Target, the RNA chaperone Hfq from a Deltaproteobacteria bacterium: MERAKINVQDQVLNVSRKERVLVEIQLMGGEKIRGHIQSFDEYCIWLKQEDGKETMVYKHALISLTPQTPILLSKKELSKEGQ

Starting antibody Fv, with VH and VL each numbered sequentially: VH: DVQLQESGPSLVKPSQTLSLTCSVTGDIDDLGAVSWIRKFPGNRLEYMGFVNRSGGPYYNPSLKSRISITRDTSKNQYYLDLNSVTTEDTATYYCANSDLDYWGQGTLVTVSA VL: DIVLTQSPATLSVTPGNSVSLSCRASQSVSSYLHWYQQKSHESPRLLIKYASTLASGIPSRFSGSGSGTDFTLSINSVETEDFGMYFCQQSHLEPRTFGGGTKLEIK

Predicted starting complex, target first:
């Protein structure tokens, strides 16, 4: 059953970018990297690490993304999927 | 669009704490973290730091021991406190959104005996 | 901190002529370089973001170029409303920093 699924993932990414939140990404191989989200699209996240190094992370290769400080998701943004 | 407006005293004595408020209206989805920037006489701009809506702050290391940036989300207000001011803290103070594309009008604060 | 050096400090120009303003960073800022205009008694106004992207509502006579350490703001056919201060600002590394500014004034 097809549904619009850009919802929580895209909201977490966009809020983390806009609020300038440091995130930790765990990759499938077990490696963890930390940085700030600069941009993202359907397949990729462009991450800038604290030393300025930039890394493209393919979404299919990540296990988790953990904001290092709390983020607040808008109920308005979450409810758009129910229209 | 989001609108920001600074308020607070225009005159502060040396050694006191400078306290300013940024009041925010409009579309808070355009806001993100609220930044404070100041412009010294002579057109030098300094980025002071930010606080995001969850209360996570960043402070410019040049100010870290003296600065506090906080917020009250129920009022859509963001606060700057700068401790132990000197005449070198005389500047126009601005608040801005995360991307620095929406700015308040600025408020001149003079530090003088 | 990343130091941004703007030149010239003052640029006198007759309306209708074109000008270029320089911003040089002490180390690479990639494309995270932005340009602002500030007129007397006004707040800074974003002109160019990410080196070359025109901000919303900004006339097309403004353009930006460069990456890394060397950046240019160009104003084609300067209008009287363009006089004022221009600042570059980097967002590559914290703390974010601003250049010292270029004053654009009427000749």
């Amino acid at each position: 059953m097809e549904r619009a699924k850009i919802n929580v993932q895209d909201q977490v990414l966009n809020v983390s970018r806009k609020e300038r939140v440091l995130v930790e990404i765990q990759l499938m191989g077990g490696e963890k990297i930390r940085g700030h989200i600069q941009s993202f699209d359907e397949y990729c996240i462009w991450l800038k690490q604290e030393d300025g190094k930039e890394t493209m992370v393919y979404k299919h290769a990540l296990i988790s993304l953990t904001p290092q400080t709390p983020i607040l998701l808008s109920k308005k943004e979450l409810s758009k999927e129910g229209q | 669009d989001v609108q920001l407006q600074e308020s607070g005293p225009s005159l502060v004595k040396p050694s006191q704490t400078l306290s300013l408020t940024c009041s925010v209206t409009g579309d808070i989805d355009d806001l993100g973290a609220v930044s404070w920037i100041r412009k010294f006489p002579g057109n030098r701009l300094e980025y002071m730091g930010f606080v995001n809506r969850s209360g996570g702050p960043y402070y410019n290391p040049s100010l870290k021991s003296r600065i506090s940036i906080t917020r009250d989300t129920s009022k859509n207000q963001y606060y700057l406190d700068l401790n132990s001011v000197t005449t070198e803290d005389t500047a126009t103070y601005y608040c801005a959104n995360s991307d620095l594309d929406y700015w308040g009008q600025g408020t001149l604060v003079t530090v003088s005996a | 901190d990343i130091v941004l050096t703007q030149s010239p400090a003052t640029l006198s120009v007759t309306p209708g002529n074109s000008v270029s303003l320089s911003c040089r960073a002490s180390q690479s800022v990639s494309s995270y370089l932005h340009w602002y205009q500030q007129k007397s008694h006004e707040s800074p106004r974003l002109l160019i973001k990410y080196a070359s992207t025109l901000a919303s509502g900004i006339p097309s006579r403004f353009s930006g170029s460069g990456s890394g350490t060397d950046f240019t703001l160009s104003i084609n056919s300067v209008e009287t409303e363009d006089f004022g201060m221009y600042f570059c600002q980097q967002s590559h590394l914290e703390p974010r920093t601003f250049g010292g500014g270029t004053k654009l004034e009427i000749k």

Nothing here is measured; all structures and outcomes are computed predictions.

## Candidate 1

The change is VL Ser91 to Asn. In the starting design, the first reference, this serine's backbone hydrogen-bonds to target Lys48.

Swapping in Asn is predicted to leave a far weaker binder, with no reliable placement on Hfq. Asn could offer the same backbone bond, so that contact does not explain the loss.

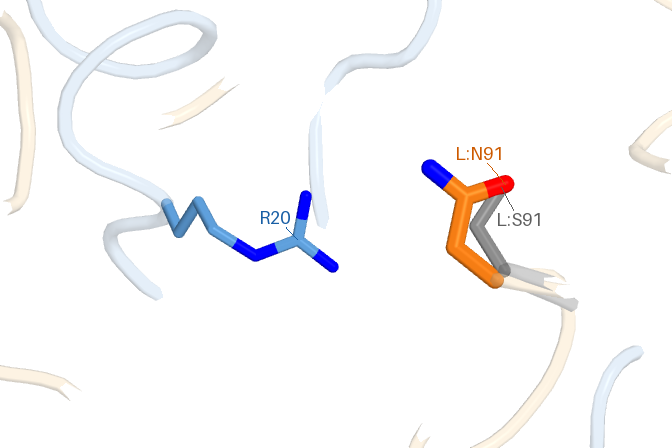
VL Ser91 to Asn overlaid on the reference pose, with the old side chain gray, the new one orange and target Arg20 blue. These views use one predicted model apiece and draw its polar contacts as dashes; the text goes by what most predictions agree on, which may be fewer bonds.

## Candidate 2

VL Ser30 goes to Asn and VL Arg96 to Trp. The serine grazes target Glu54; the arginine lies against target Arg20 despite their like charges.

Introducing the pair sharply lowers predicted affinity, and the reference stands. No dependable complex emerges to show why, and the two effects cannot be separated.

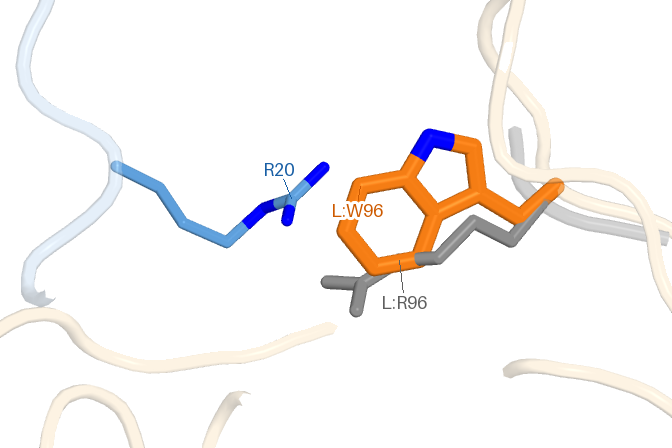
VL Arg96 to Trp overlaid on the reference pose, beside target Arg20.

## Candidate 3

The changes are VL His92 to Gln and VL Glu94 to Trp. The histidine touches target Gly52 and hydrogen-bonds through its backbone to Lys48; the glutamate forms a salt bridge with target Arg20.

In the model, these changes leave the Fv binding far less tightly, and both are dropped. Its position is uncertain, but removing the salt bridge is a plausible contributor.

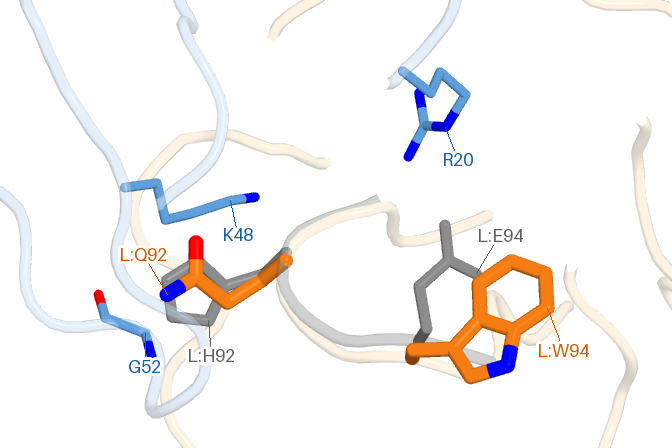
VL His92 to Gln and Glu94 to Trp overlaid on the reference pose, with target Arg20, Lys48 and Gly52.

## Candidate 4

This candidate combines VH Asn52 to Gln, VH Arg53 to Asn and VL Ser30 to Asn. Both original VH residues contact and hydrogen-bond to target Glu19, while the serine only brushes target Glu54.

Together, the changes improve predicted binding, and this becomes the reference. VH Gln52 hydrogen-bonds to target Thr69 and the backbones of Glu19 and Arg20, probably helped by its extra length. VH Asn53 adds a hydrogen bond to target Glu19, and VL Asn30 makes one to target Glu54. The richer polar network likely helps, though no single change can be credited.

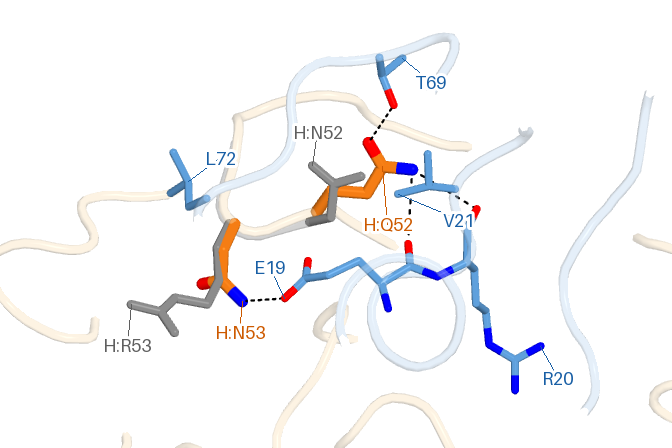
VH Asn52 to Gln and Arg53 to Asn, with target Glu19, Arg20, Val21, Thr69 and Leu72.

## Candidate 5

VH Asp29 goes to Phe, VH Ser54 to Arg and VL Tyr32 to Phe. The aspartate pairs with target Lys76 and bonds through its backbone to Lys18. The serine touches target Pro70 and hydrogen-bonds to its backbone. The tyrosine rests against target Gln38, Lys48 and Glu54, hydrogen-bonding to the last.

For computed binding, the set is strongly detrimental and is discarded. No trustworthy pose results. Losing both a carboxylate and the tyrosine hydroxyl may matter, as may arginine's bulk.

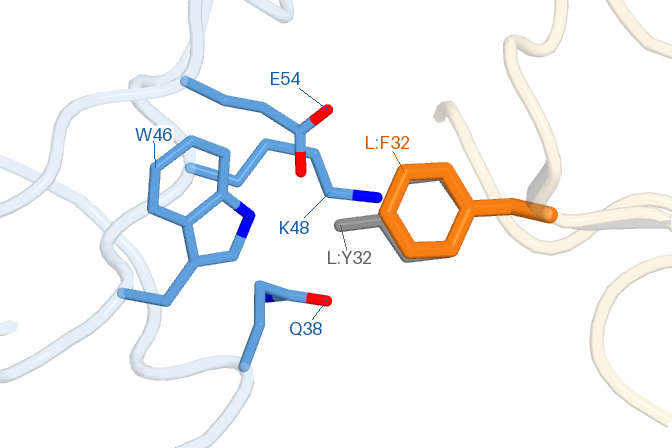
VL Tyr32 to Phe overlaid on the reference pose, with target Gln38, Trp46, Lys48 and Glu54.

## Candidate 6

The change is VL His92 to Leu, in CDR-L3. The histidine sits against target Gly52, its backbone bonded to Lys48.

The Fv with Leu is expected to bind more avidly and becomes the reference. Leu keeps both contacts and also packs against target Lys48, while neighbouring VL Leu93 gains contact with target Asp51. An aliphatic side chain probably suits the lysine's hydrocarbon stem.

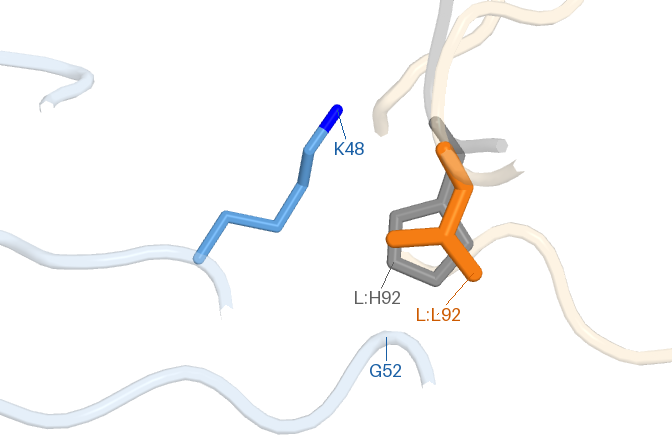
VL His92 to Leu, with target Lys48 and Gly52.

## Candidate 7

VH Ser54 goes to Ala and VL Arg96 to Trp. The serine touches target Pro70 and Leu72 and hydrogen-bonds to the proline's backbone; the arginine still adjoins target Arg20.

Swapping in both is predicted to give a stronger binder, the new reference. VH Ala54 gives up the hydrogen bond but nestles against target Pro70, Ile71 and Leu72. VL Trp96 lies against target Arg20, and VH Gln52 loses its packing with target Glu19.

A methyl group plausibly suits the nonpolar loop, and an aromatic ring can meet arginine without charge repulsion, but neither effect is isolated. Both changes from candidate 2 are now carried forward, so their effect appears to depend on the surrounding sequence.

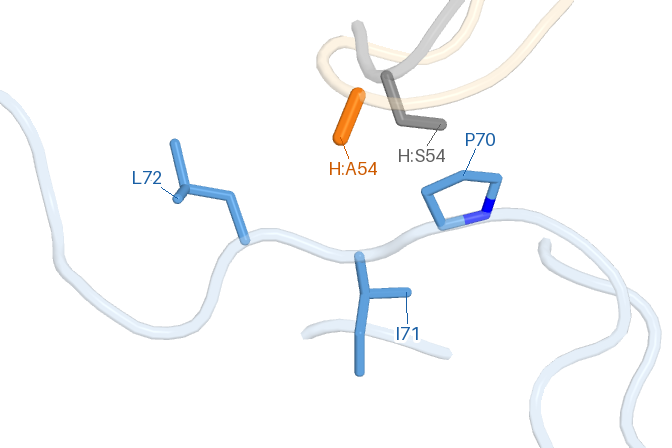
VH Ser54 to Ala, with target Pro70, Ile71 and Leu72.

## Candidate 8

The CDR-H1 changes are VH Ile28 to Glu and VH Gly32 to Tyr. The isoleucine leans on target Lys76 and Leu78; the glycine skims target Lys18 and Glu19.

Introducing them greatly lowers modelled affinity, and neither is kept. VH Glu28 has no stable contact, and VH Tyr32 only grazes target Glu19. VH Gln52 regains packing with target Glu19, but VH Asp29 and Ala33 lose their backbone bonds to target Lys18, and VH Asn53 loses a bond to target Glu19. The changes may unsettle the loop against the target's helix.

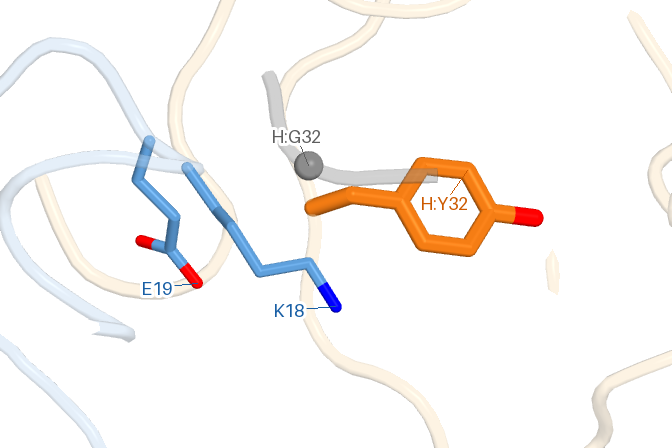
VH Gly32 to Tyr, with target Lys18 and Glu19.

## Candidate 9

This candidate takes VH Phe50 to Ser, VH Gly55 to Asp and VL Leu92 to Met. The phenylalanine abuts target Arg20, the glycine lightly touches target Thr69 and Pro70, and the leucine contacts target Lys48 and Gly52.

The trio is predicted to leave the Fv binding much less tightly, so the reference holds. Without a settled pose, losing the ring beside target Arg20 is only one possible cause.

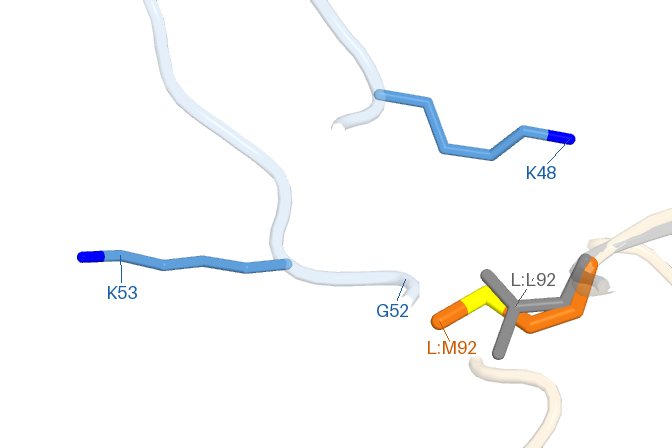
VL Leu92 to Met overlaid on the reference pose, with target Lys48, Gly52 and Lys53.

## Candidate 10

VL Asn30 goes to His and VL Leu92 to Ser. The asparagine hydrogen-bonds to target Glu54; the leucine packs against target Lys48 and Gly52, its backbone bonded to the lysine.

Once introduced, the pair severely impairs computed binding and is set aside. VL His30 touches target Glu54 without a hydrogen bond, VL Ser92 scarcely reaches target Lys48, and VL Leu93 leaves target Asp51. These losses presumably outweigh new packing between VH Ser98 and target Lys18.

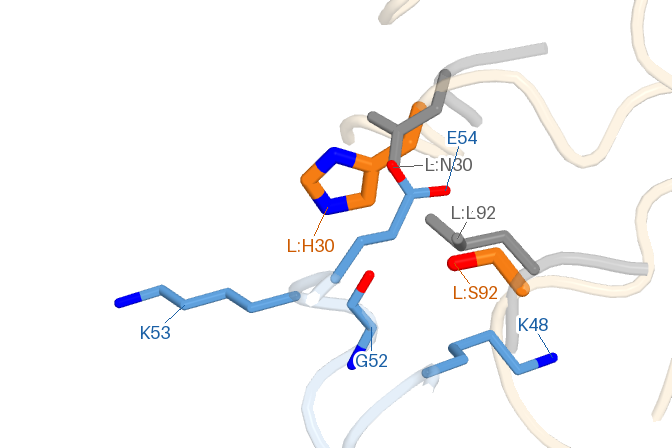
VL Asn30 to His and Leu92 to Ser, with target Lys48, Gly52, Lys53 and Glu54.

## Candidate 11

The change is VH Phe50 to Glu, replacing a CDR-H2 ring that lies against target Arg20.

For predicted binding, Glu is highly detrimental, and Phe stays. Although a salt bridge might seem available, the Fv finds no reliable placement. This position probably needs the ring's packing surface more than an opposite charge.

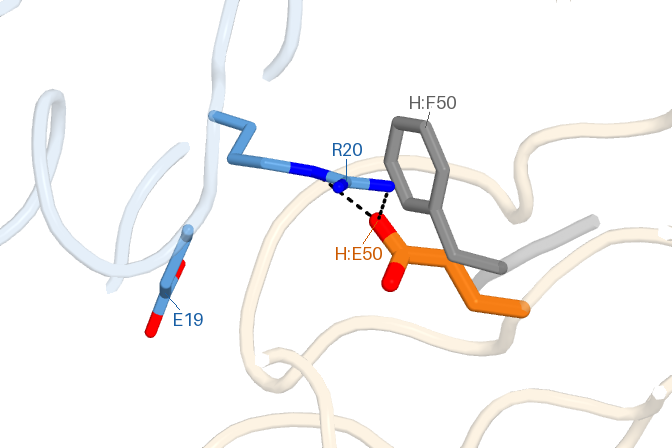
VH Phe50 to Glu, with target Glu19 and Arg20.

## Candidate 12

The changes are VH Gly32 to Arg, VL Tyr32 to Phe and VL Ser91 to Ala. The glycine brushes target Lys18 and Glu19. The tyrosine covers target Gln38 and Lys48 and hydrogen-bonds to Glu54, while the serine's backbone bonds to target Lys48.

This Fv is expected to bind far less avidly than the reference, which remains. Its pose is unresolved; crowding near target Lys18 or the missing tyrosine hydroxyl could contribute.

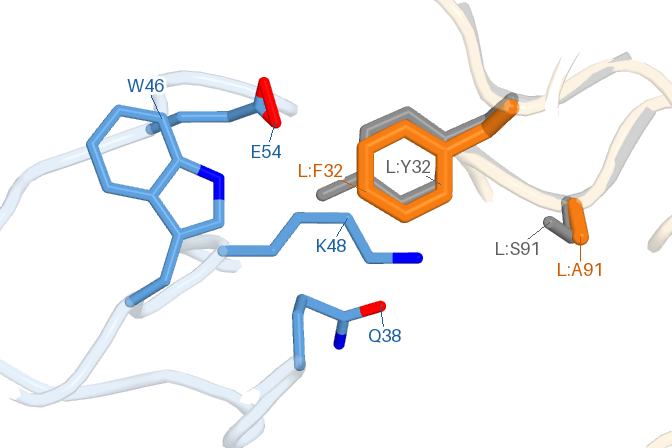
VL Tyr32 to Phe and Ser91 to Ala overlaid on the reference pose, with target Gln38, Trp46, Lys48 and Glu54.

## Candidate 13

VH Gln52 goes to Arg and VL Ser91 to Ile. The glutamine hydrogen-bonds to target Thr69 and the backbones of Glu19 and Arg20; the serine's backbone bonds to target Lys48.

Swapping in these residues gives a weaker predicted binder, and neither is retained. The backbone bonds at both positions survive. VH Arg52 packs against target Glu19 and Val21 but loses Thr69. VH Ser98 gains a backbone bond to target Arg20, while VH Ala33 loses its bond to target Lys18 and VL Glu94 its salt bridge with target Arg20. The lost polar links likely cost more than the gains repay.

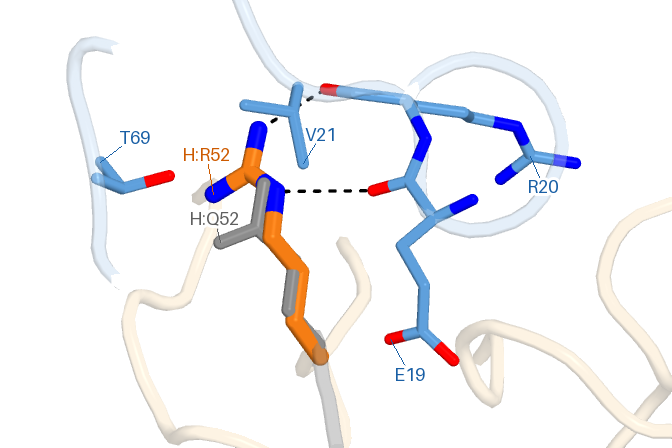
VH Gln52 to Arg, with target Glu19, Arg20, Val21 and Thr69.

## Candidate 14

The change is VH Ile28 to Leu. The isoleucine rests on target Lys76 and Leu78.

Introducing Leu keeps predicted affinity about the same, and the reference is unchanged. Leu makes no persistent target contact, suggesting that this packing matters little and that its loss alone does not explain candidate 8.

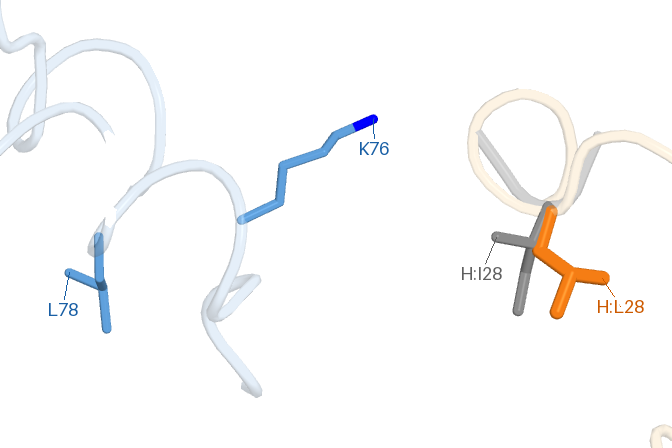
VH Ile28 to Leu, with target Lys76 and Leu78.

## Candidate 15

This candidate takes VH Phe50 to Tyr, VH Ala54 to Val and VH Ser98 to Met. The phenylalanine meets target Arg20, the alanine fits against target Pro70, Ile71 and Leu72, and the serine hydrogen-bonds to the backbone of target Lys18.

As modelled, the changes leave the Fv binding far less tightly, and they are dropped. No credible pose is available. All three enlarge a side chain, so crowding is plausible, and Met also lacks serine's hydroxyl.

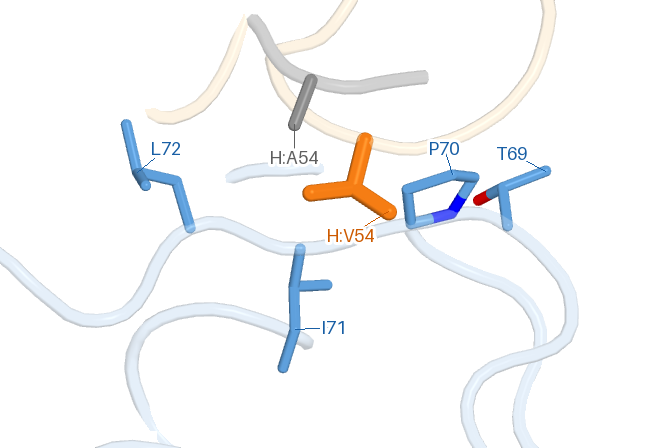
VH Ala54 to Val overlaid on the reference pose, with target Thr69, Pro70, Ile71 and Leu72.

## What the predictions favor

Candidate 7 is the best overall, predicted to bind far better than the start. It carries VH Gln52, Asn53 and Ala54, with VL Asn30, Leu92 and Trp96.

Final sequence: VH: DVQLQESGPSLVKPSQTLSLTCSVTGDIDDLGAVSWIRKFPGNRLEYMGFVQNAGGPYYNPSLKSRISITRDTSKNQYYLDLNSVTTEDTATYYCANSDLDYWGQGTLVTVSA VL: DIVLTQSPATLSVTPGNSVSLSCRASQSVNSYLHWYQQKSHESPRLLIKYASTLASGIPSRFSGSGSGTDFTLSINSVETEDFGMYFCQQSLLEPWTFGGGTKLEIK

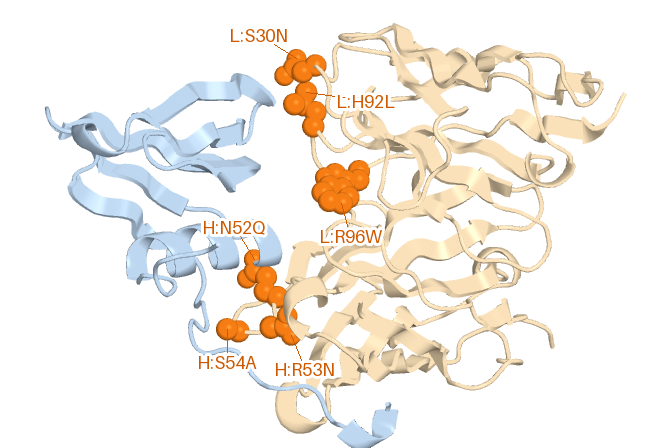
The whole final complex, with Hfq pale blue, the Fv pale orange and side chains that differ from the start as orange spheres.

Around target Arg20, the predictions favor aromatic rings at VH 50 and VL 96, with an acid at VL 94. The adjoining target helix takes polar partners: VH Asp99 for Arg17, VH Ser98 and the CDR-H1 backbone for Lys18, and amides at VH 52 and 53 for Glu19. A small nonpolar residue at VH 54 suits target Pro70 to Leu72.

Target Lys48 favors Leu at VL 92, the only improvement isolated to a single change. Target Glu54 is served by hydrogen-bond donors, Asn at VL 30 and Tyr at VL 32.

The clearest things to avoid are Glu at VH 50 and Asn at VL 91. Less certainly, because they come in combinations, the predictions disfavor bulk at VH 32 or 54, Ser at VL 92, and removing the VL Tyr32 hydroxyl or the VL Glu94 charge.